The target is a sulfurtransferase from Cysteiniphilum, or possibly one domain of it.

Target sequence: MVGLPQWLNDKLPTTISYITATTEYFTATLTNGCFCDKEHILNNLDSKSAIVFDARSPARFSAQEPEARDNLNSGHIPQSINMHYASVLDQGCFKSKETLAAMFATYAPNLQQPLIFTCGSGVTACILAAAAKIVGYRNISVYDGSWSEWGNKKLQLPFCQQNHILCDASPK

The starting design is a 69-residue helical minibinder: GVSPEFRRIILSAIAAMGKKFGRKNKEMYEEIKDKVKELLNKSDDYTDEEVAEKVEDIVERVIEKYKNN

Structure prediction before any mutation:
């Protein structure tokens, strides 16, 4: 577990063991939570079986900050919820399990609720996925294509923007 | 500057993604890892949030490079 609460840091093993345990925790989270592809996301738009969290900044999520690359649309996957990855951290450590649980419970009070995490490239989505694992969610996936794939104009996938009245943008 | 804990989180996430995608994307993730390490070594003036934004940009640009090759 990367970024354990501060009081737990005093009980962690040596620096080498801590680094190894952190890497194994991220690896176990990604392996056990699975990755999903764009077809899974497409199917989820209809089924609504999973809640999709977007770890990007609110500015990129809402298209207030345009994507720098011309081949990408600006915006977010429809129905997704913006939870900036930094909101689960305090000074580089994960927030307490109690705080994280309260944050996720707003959207997913049942630990059996399937959660999918996305971002720009997959990296910060892994941070959110680890936070959800700390809380105890049982069904965690990362969309590793993330916005770099979903936003690709050639794929013509559905997306939302915030232009004043947007389909599912909600400030936190 | 970047906290030691956040540095570990970022590098661990990249390593885990590299292990997951292994042989087909190994060169891509090694380039990402190298560029992120270079950024982290030059990050004295950046906050954790500024570094995370730069890391995401690095990853996005490298992925695009390898998709187009």
């Amino acid at each position: 577990m990367v970024g354990l609460p501060q009081w737990l840091n005093d009980k962690l093993p040596t620096t080498i063991s801590y680094i190894t345990a952190t890497t194994e925790y991220f690896t176990a989270t990604l392996t056990n939570g699975c990755f999903c592809d764009k077809e899974h996301i497409l199917n989820n738009l209809d089924s609504k079986s999973a809640i999709v969290f977007d770890a990007r900044s609110p500015a990129r999520f809402s298209a207030q900050e345009p994507e720098a690359r011309d081949n990408l649309n600006s915006g977010h996957i429809p129905q997704s919820i913006n939870m900036h990855y930094a909101s689960v951290l305090d000074q580089g450590c994960f927030k307490s399990k109690e705080t994280l649980a309260a944050m996720f419970a707003t959207y997913a009070p049942n630990l059996q609720q399937p959660l999918i995490f996305t971002c720009g490239s997959g990296v910060t989505a892994c941070i959110l996925a680890a936070a959800a694992k700390i809380v105890g969610y049982r069904n965690i996936s990362v969309y590793d294509g993330s916005w770099s794939e979903w936003g690709n104009k050639k794929l013509q996938l559905p997306f939302c923007q915030q232009n004043h009245i947007l389909c599912d943008a909600s400030p936190k | 500057g970047v906290s030691p804990e956040f540095r570990r989180i970022i590098l661990s996430a990249i390593a885990a993604m590299g292990k997951k995608f292994g042989r087909k994307n190994k060169e891509m993730y090694e380039e990402i890892k190298d560029k992120v390490k270079e950024l982290l070594n030059k990050s004295d003036d950046y906050t954790d949030e500024e570094v995370a934004e730069k890391v995401e940009d690095i990853v996005e640009r490298v992925i695009e490079k390898y998709k187009n090759n």

The site combines a largely nonpolar surface (target Phe26, Leu30, Val123, Cys126, Ile127), faced by binder helix 1, with a polar region (target Arg60, Arg69, Gly120, Ser121, Thr124), faced by helix 3. All structures and binding outcomes here are computational estimates, and none has been measured. Each trial modifies the best design so far, called the parent.

## Trial 1

What does V55L/E60M do in helix 3?

Result: Predicted affinity decreases. Binder Leu55 packs against target Val123, but Met60 gives up glutamate's salt bridge to target Arg60. Either substitution could be responsible, and neither is kept.

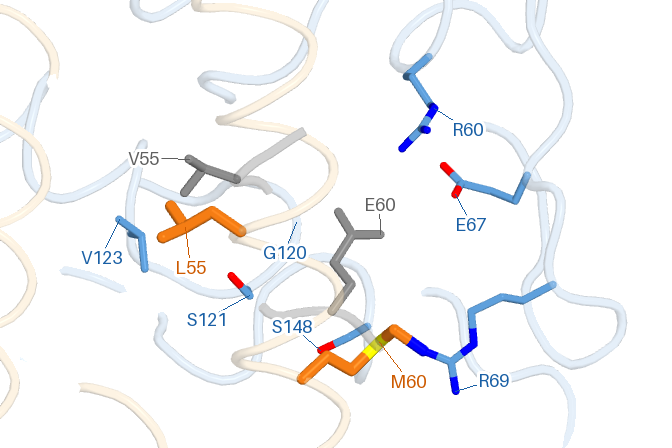
V55L/E60M near target Arg60, Arg69 and Val123, with old side chains gray, new ones orange and target residues blue. These views use one predicted model apiece and draw its polar contacts as dashes; a bond that most other predictions lack is treated as absent in the text.

## Trial 2

How does E56N/E64I fare in the same helix?

Result: Computed binding goes down sharply. Binder Asn56 still hydrogen-bonds to target Thr124 but loses the salt bridge to Arg60, while Ile64 loses polar links to target Arg69 and Asn71. Removing two acids beside these arginines is probably costly.

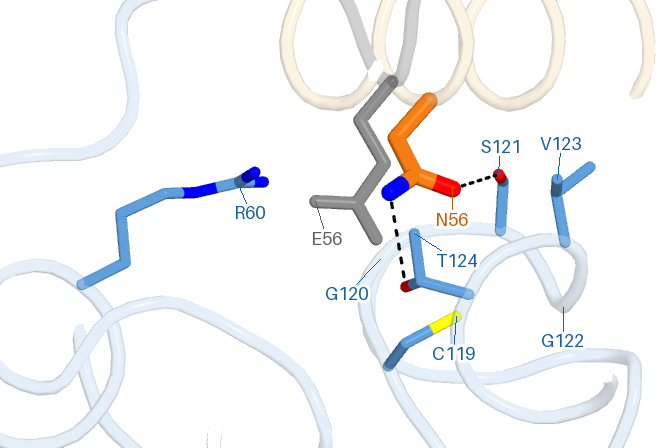
E56N beside target Arg60, Ser121 and Thr124.

## Trial 3

What follows from S12W/A16V in helix 1?

Result: The pair is predicted to strengthen binding and is carried forward. Binder Ser12 reached only target Thr23 and Phe26; in a shifted pose, Trp12 also covers Leu30, Cys126 and Ala130. Binder Val16 stays against Leu30. The broad indole ring plausibly buries more nonpolar surface, though its effect is not isolated.

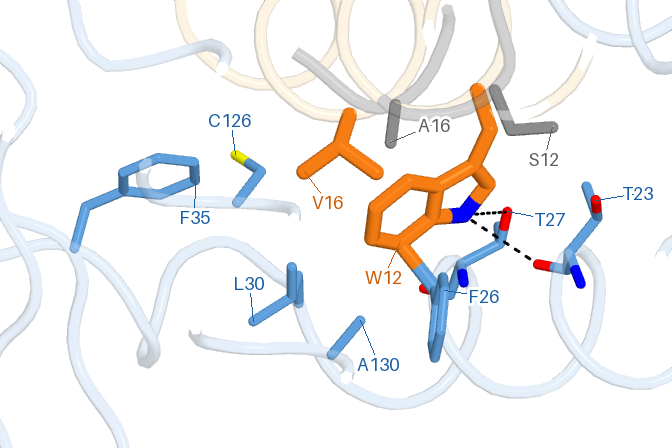
S12W/A16V among target Phe26, Leu30, Cys126 and Ala130.

## Trial 4

How does the new parent respond to E5T/R23T?

Result: Predicted affinity decreases, so both are dropped. Binder Thr5 hydrogen-bonds to the target's Gly92 backbone but no longer reaches Ile16, and Thr23 makes no lasting contact. Binder Lys20 also loses its salt bridge to target Asp144, which may contribute.

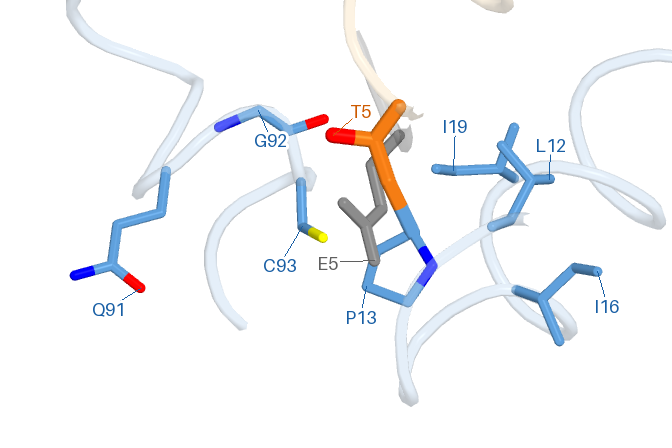
E5T near target Ile16, Gly92 and Cys93.

## Trial 5

What is the effect of W12F/E56D?

Result: These substitutions are predicted to weaken binding greatly. The pose moves, and binder Phe12 touches only target Thr23 and Phe26. Binder Asp56 pairs with target Arg60 but lets go of Thr124. Both keep their chemical class while shrinking, which suggests that reach matters.

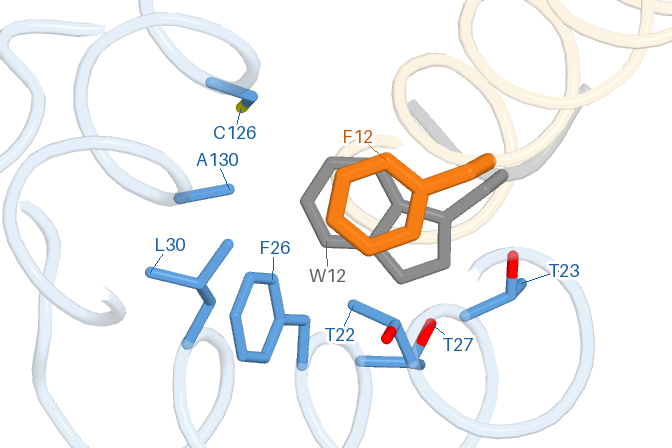
W12F with target Thr23, Phe26, Leu30 and Cys126.

## Trial 6

What happens with R8Q/K33F?

Result: Computed binding goes down. Binder Gln8 retains target Ile16 but loses arginine's contacts with Pro13, Thr15 and Ile19. In helix 2, Phe33 lacks lysine's contact with target Trp7. The cost cannot be assigned to either alone.

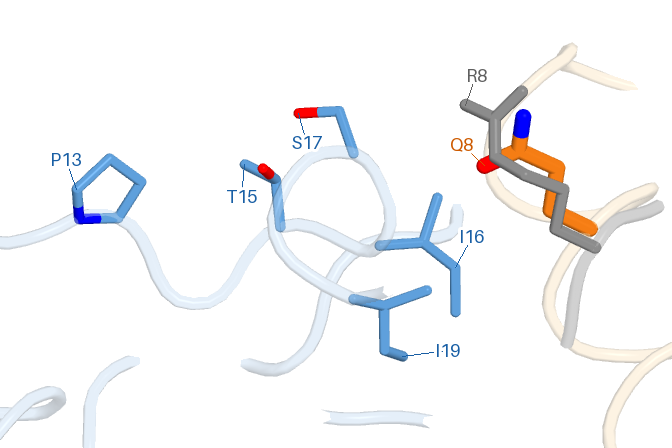
R8Q beside target Pro13, Thr15, Ile16 and Ile19.

## Trial 7

Does K19M/A52S alter the prediction?

Result: Predicted affinity decreases. Binder Met19 gains packing on target Thr31, Ser52 adds a hydrogen bond to target Tyr85, and the pose shifts. These added contacts do not explain the decline.

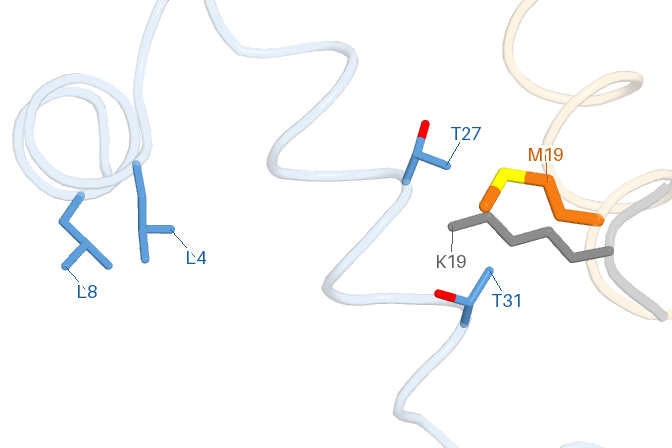
K19M near target Thr27 and Thr31.

## Trial 8

What comes of R23K/Y29A?

Result: Computed binding is about the same, and the parent stays. Binder Arg23 only grazed target Asn32, and Lys23 has no regular partner. Ala29 gives up tyrosine's packing on target Trp7, a contact that appears dispensable.

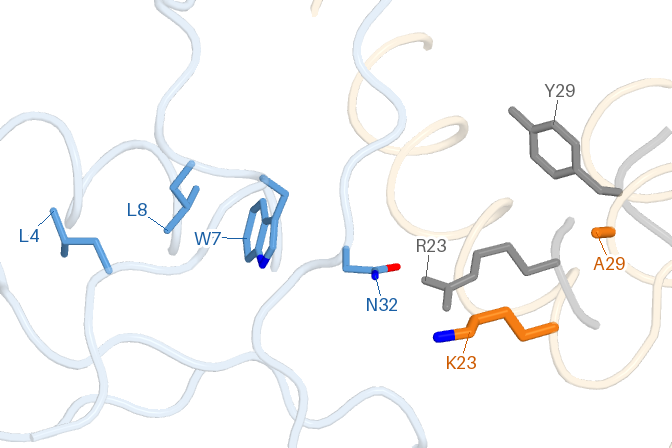
R23K/Y29A with target Trp7 and Asn32.

## Trial 9

How does Y29M/K33V fare in helix 2?

Result: Predicted affinity holds roughly steady, and neither substitution is adopted. Binder Met29 still lies against target Trp7, while Val33 leaves it and just brushes Leu12. This helix seems peripheral to the interface.

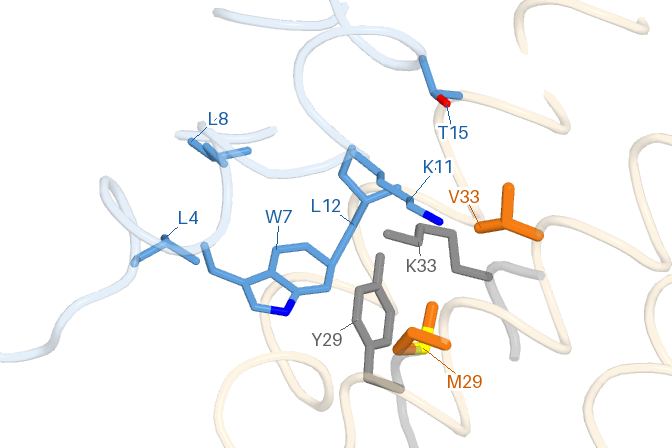
Y29M/K33V near target Trp7 and Leu12.

## Trial 10

What does W12M/G18F do in helix 1?

Result: The pair is predicted to weaken binding. In an altered pose, binder Met12 meets target Thr22 and Phe26 but misses Leu30, Cys126 and Ala130. Binder Phe18, like the glycine before it, finds no stable partner. A flexible chain apparently cannot replace the indole's coverage.

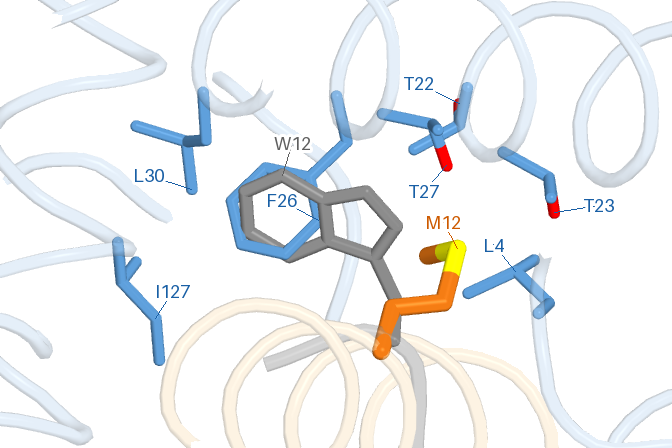
W12M among target Thr22, Phe26 and Leu30.

## Trial 11

What is the outcome of F6Y/E56R/E60R?

Result: Computed binding falls steeply, with no reliable pose from which to read contacts. In the parent, binder Phe6 rests on target Tyr85 and Leu89, Glu56 bonds to Thr124, and Glu60 pairs with Arg69. Two new arginines could be repelled by the target's own, but that is an inference.

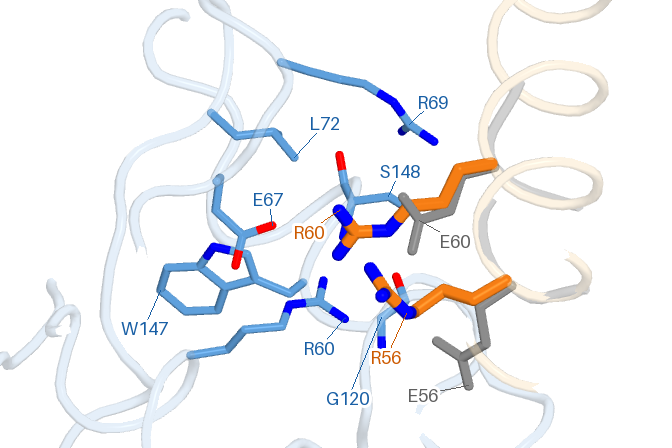
E56R/E60R laid onto the parent's pose, near target Arg60 and Arg69.

## Trial 12

What happens with E49Q/E60K in helix 3?

Result: Predicted affinity decreases. Binder residue 49 hardly reaches the target in either form. Lys60 trades the salt bridge to target Arg69 for one to Glu67 and sits close to target Arg60, so positive charge seems poorly suited here.

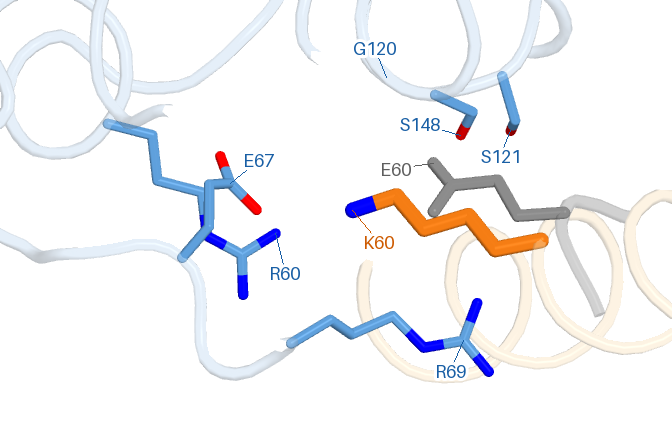
E60K among target Arg60, Glu67 and Arg69.

## Trial 13

How does S3T/K20S compare with the parent?

Result: Computed binding goes up, and this becomes the parent. Binder loop residue 3 remains marginal. Ser20 keeps target Phe35 and replaces lysine's salt bridge to Asp144 with a hydrogen bond, while binder Met17 and Lys24 also gain contact with Asp144. The smaller side chain may let its neighbors settle closer.

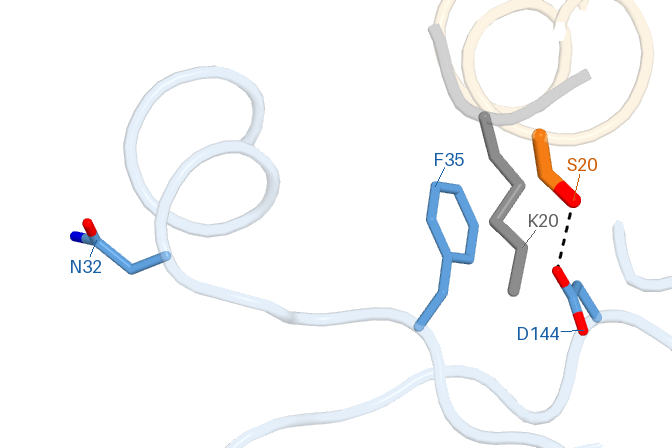
K20S beside target Phe35 and Asp144.

## Trial 14

What does R8Q/E60M do to this parent?

Result: Predicted affinity is essentially unchanged, so the parent remains. Binder Arg8 was only skimming the target, and Gln8 makes no steady contact. Met60 loses salt bridges to target Arg60 and Arg69 but packs on Gly120, Ser121 and Ser148, perhaps compensating. An acid at binder position 60 thus looks optional.

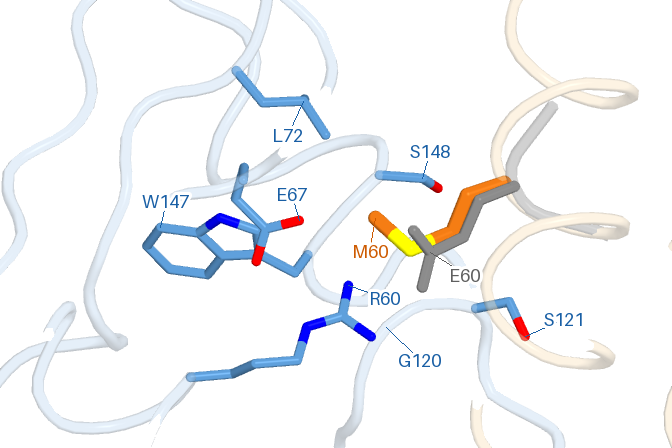
E60M near target Arg60, Gly120, Ser121 and Ser148.

## Trial 15

What follows from R8W/R61L?

Result: Computed binding goes down drastically, and the complex cannot be placed with confidence. Binder Arg8 had only slight contact with target Ile16 and Ile19, and Arg61 with Ala68 and Arg69, so the old contacts leave this drop unexplained.

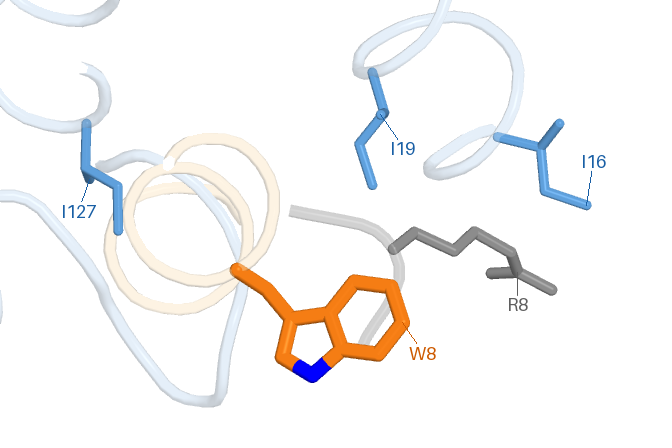
R8W laid onto the parent's pose, near target Ile16 and Ile19.

## Trial 16

How does W12S/M17N/K24Y fare?

Result: The combination is predicted to weaken binding severely. Binder Ser12 retains only target Phe26. Asn17 hydrogen-bonds to the target's Gly122 backbone but loses methionine's packing on Phe35, Cys126 and Asp144, and Tyr24 forfeits a salt bridge to Asp144. Lost hydrophobic burial is a likely contributor.

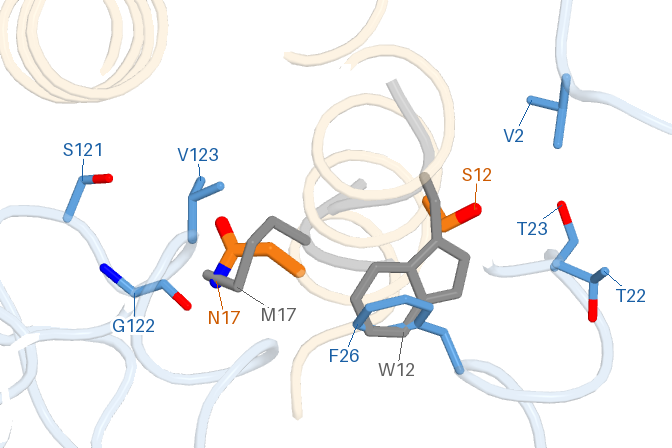
W12S/M17N with target Phe26, Gly122 and Val123.

## Trial 17

What is the effect of E56H/E64I?

Result: Predicted affinity decreases markedly. Binder His56 keeps a hydrogen bond to target Ser121 but none to Thr124, and Ile64 exchanges a bond to target Asn71 for packing on Arg69. Every replacement of binder Glu56 accompanies a large predicted loss, although none is tested alone.

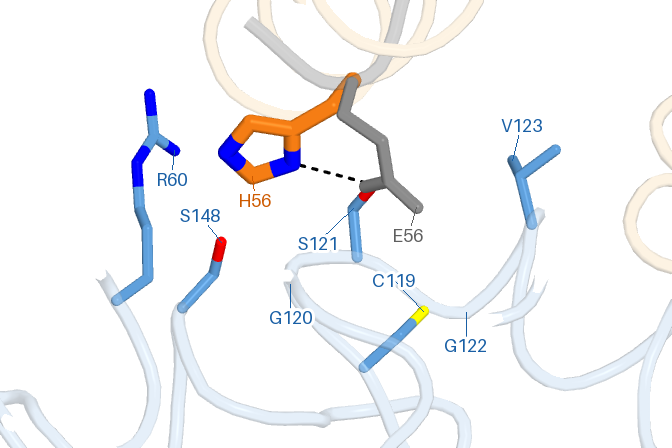
E56H near target Arg60, Gly120 and Ser121.

## Trial 18

What comes of R8Q/K19Q/G22A in helix 1?

Result: Predicted affinity increases, and all three are kept. Where binder Lys19 scarcely met the target, Gln19 packs on Thr14, Thr31 and Asn32 and hydrogen-bonds to the Leu30 and Asn32 backbones. Binder Gln8 touches target Ile16; Ala22 has no steady contact but may stabilize the helix. Gln19's amide is a plausible, unisolated source of the gain.

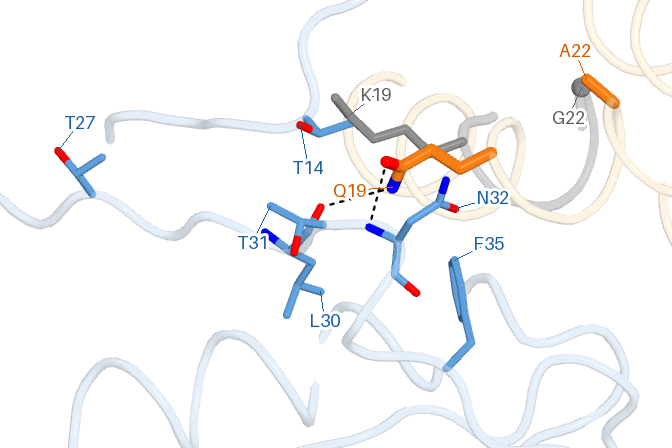
K19Q/G22A with target Thr14, Leu30, Thr31 and Asn32.

## What this target wants

The best design carries S3T/R8Q/S12W/A16V/K19Q/K20S/G22A, with a confidently modelled interface and much stronger predicted binding than the start.

Final sequence: GVTPEFRQIILWAIAVMGQSFARKNKEMYEEIKDKVKELLNKSDDYTDEEVAEKVEDIVERVIEKYKNN

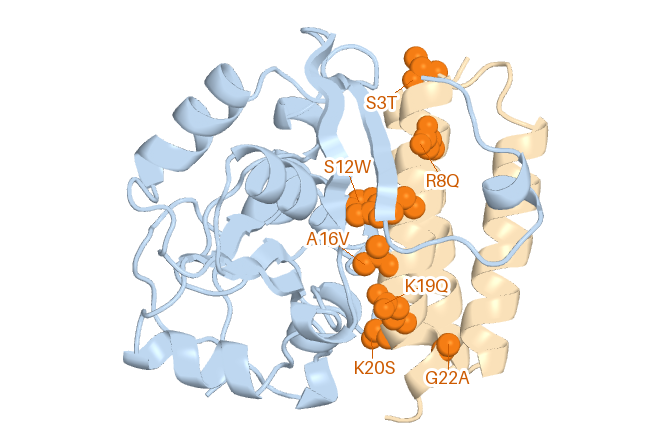
The whole final complex, with the target pale blue, the binder pale orange and side chains that differ from the start as orange spheres.

The predictions favor a hydrophobic face on binder helix 1: a large indole at position 12 over target Leu30, Cys126 and Ala130, supported by Val16 and Met17. Binder Phe6 and Ile9 extend this face to target Ile127. At its edge, neutral polar side chains suit the site, with binder Gln19 bonding to the target's loop backbone and Ser20 to Asp144.

On helix 3, they favor a full-length glutamate at position 56, hydrogen-bonded to target Thr124. Binder Glu60 and Glu64 complement the target's arginines, though methionine can be tolerated at 60. Helix 2 appears to contribute little.

The predictions argue against shrinking binder Trp12, replacing Glu56, or placing positive charge at 56 or 60. Because every trial combines substitutions, these preferences for individual positions remain inferences.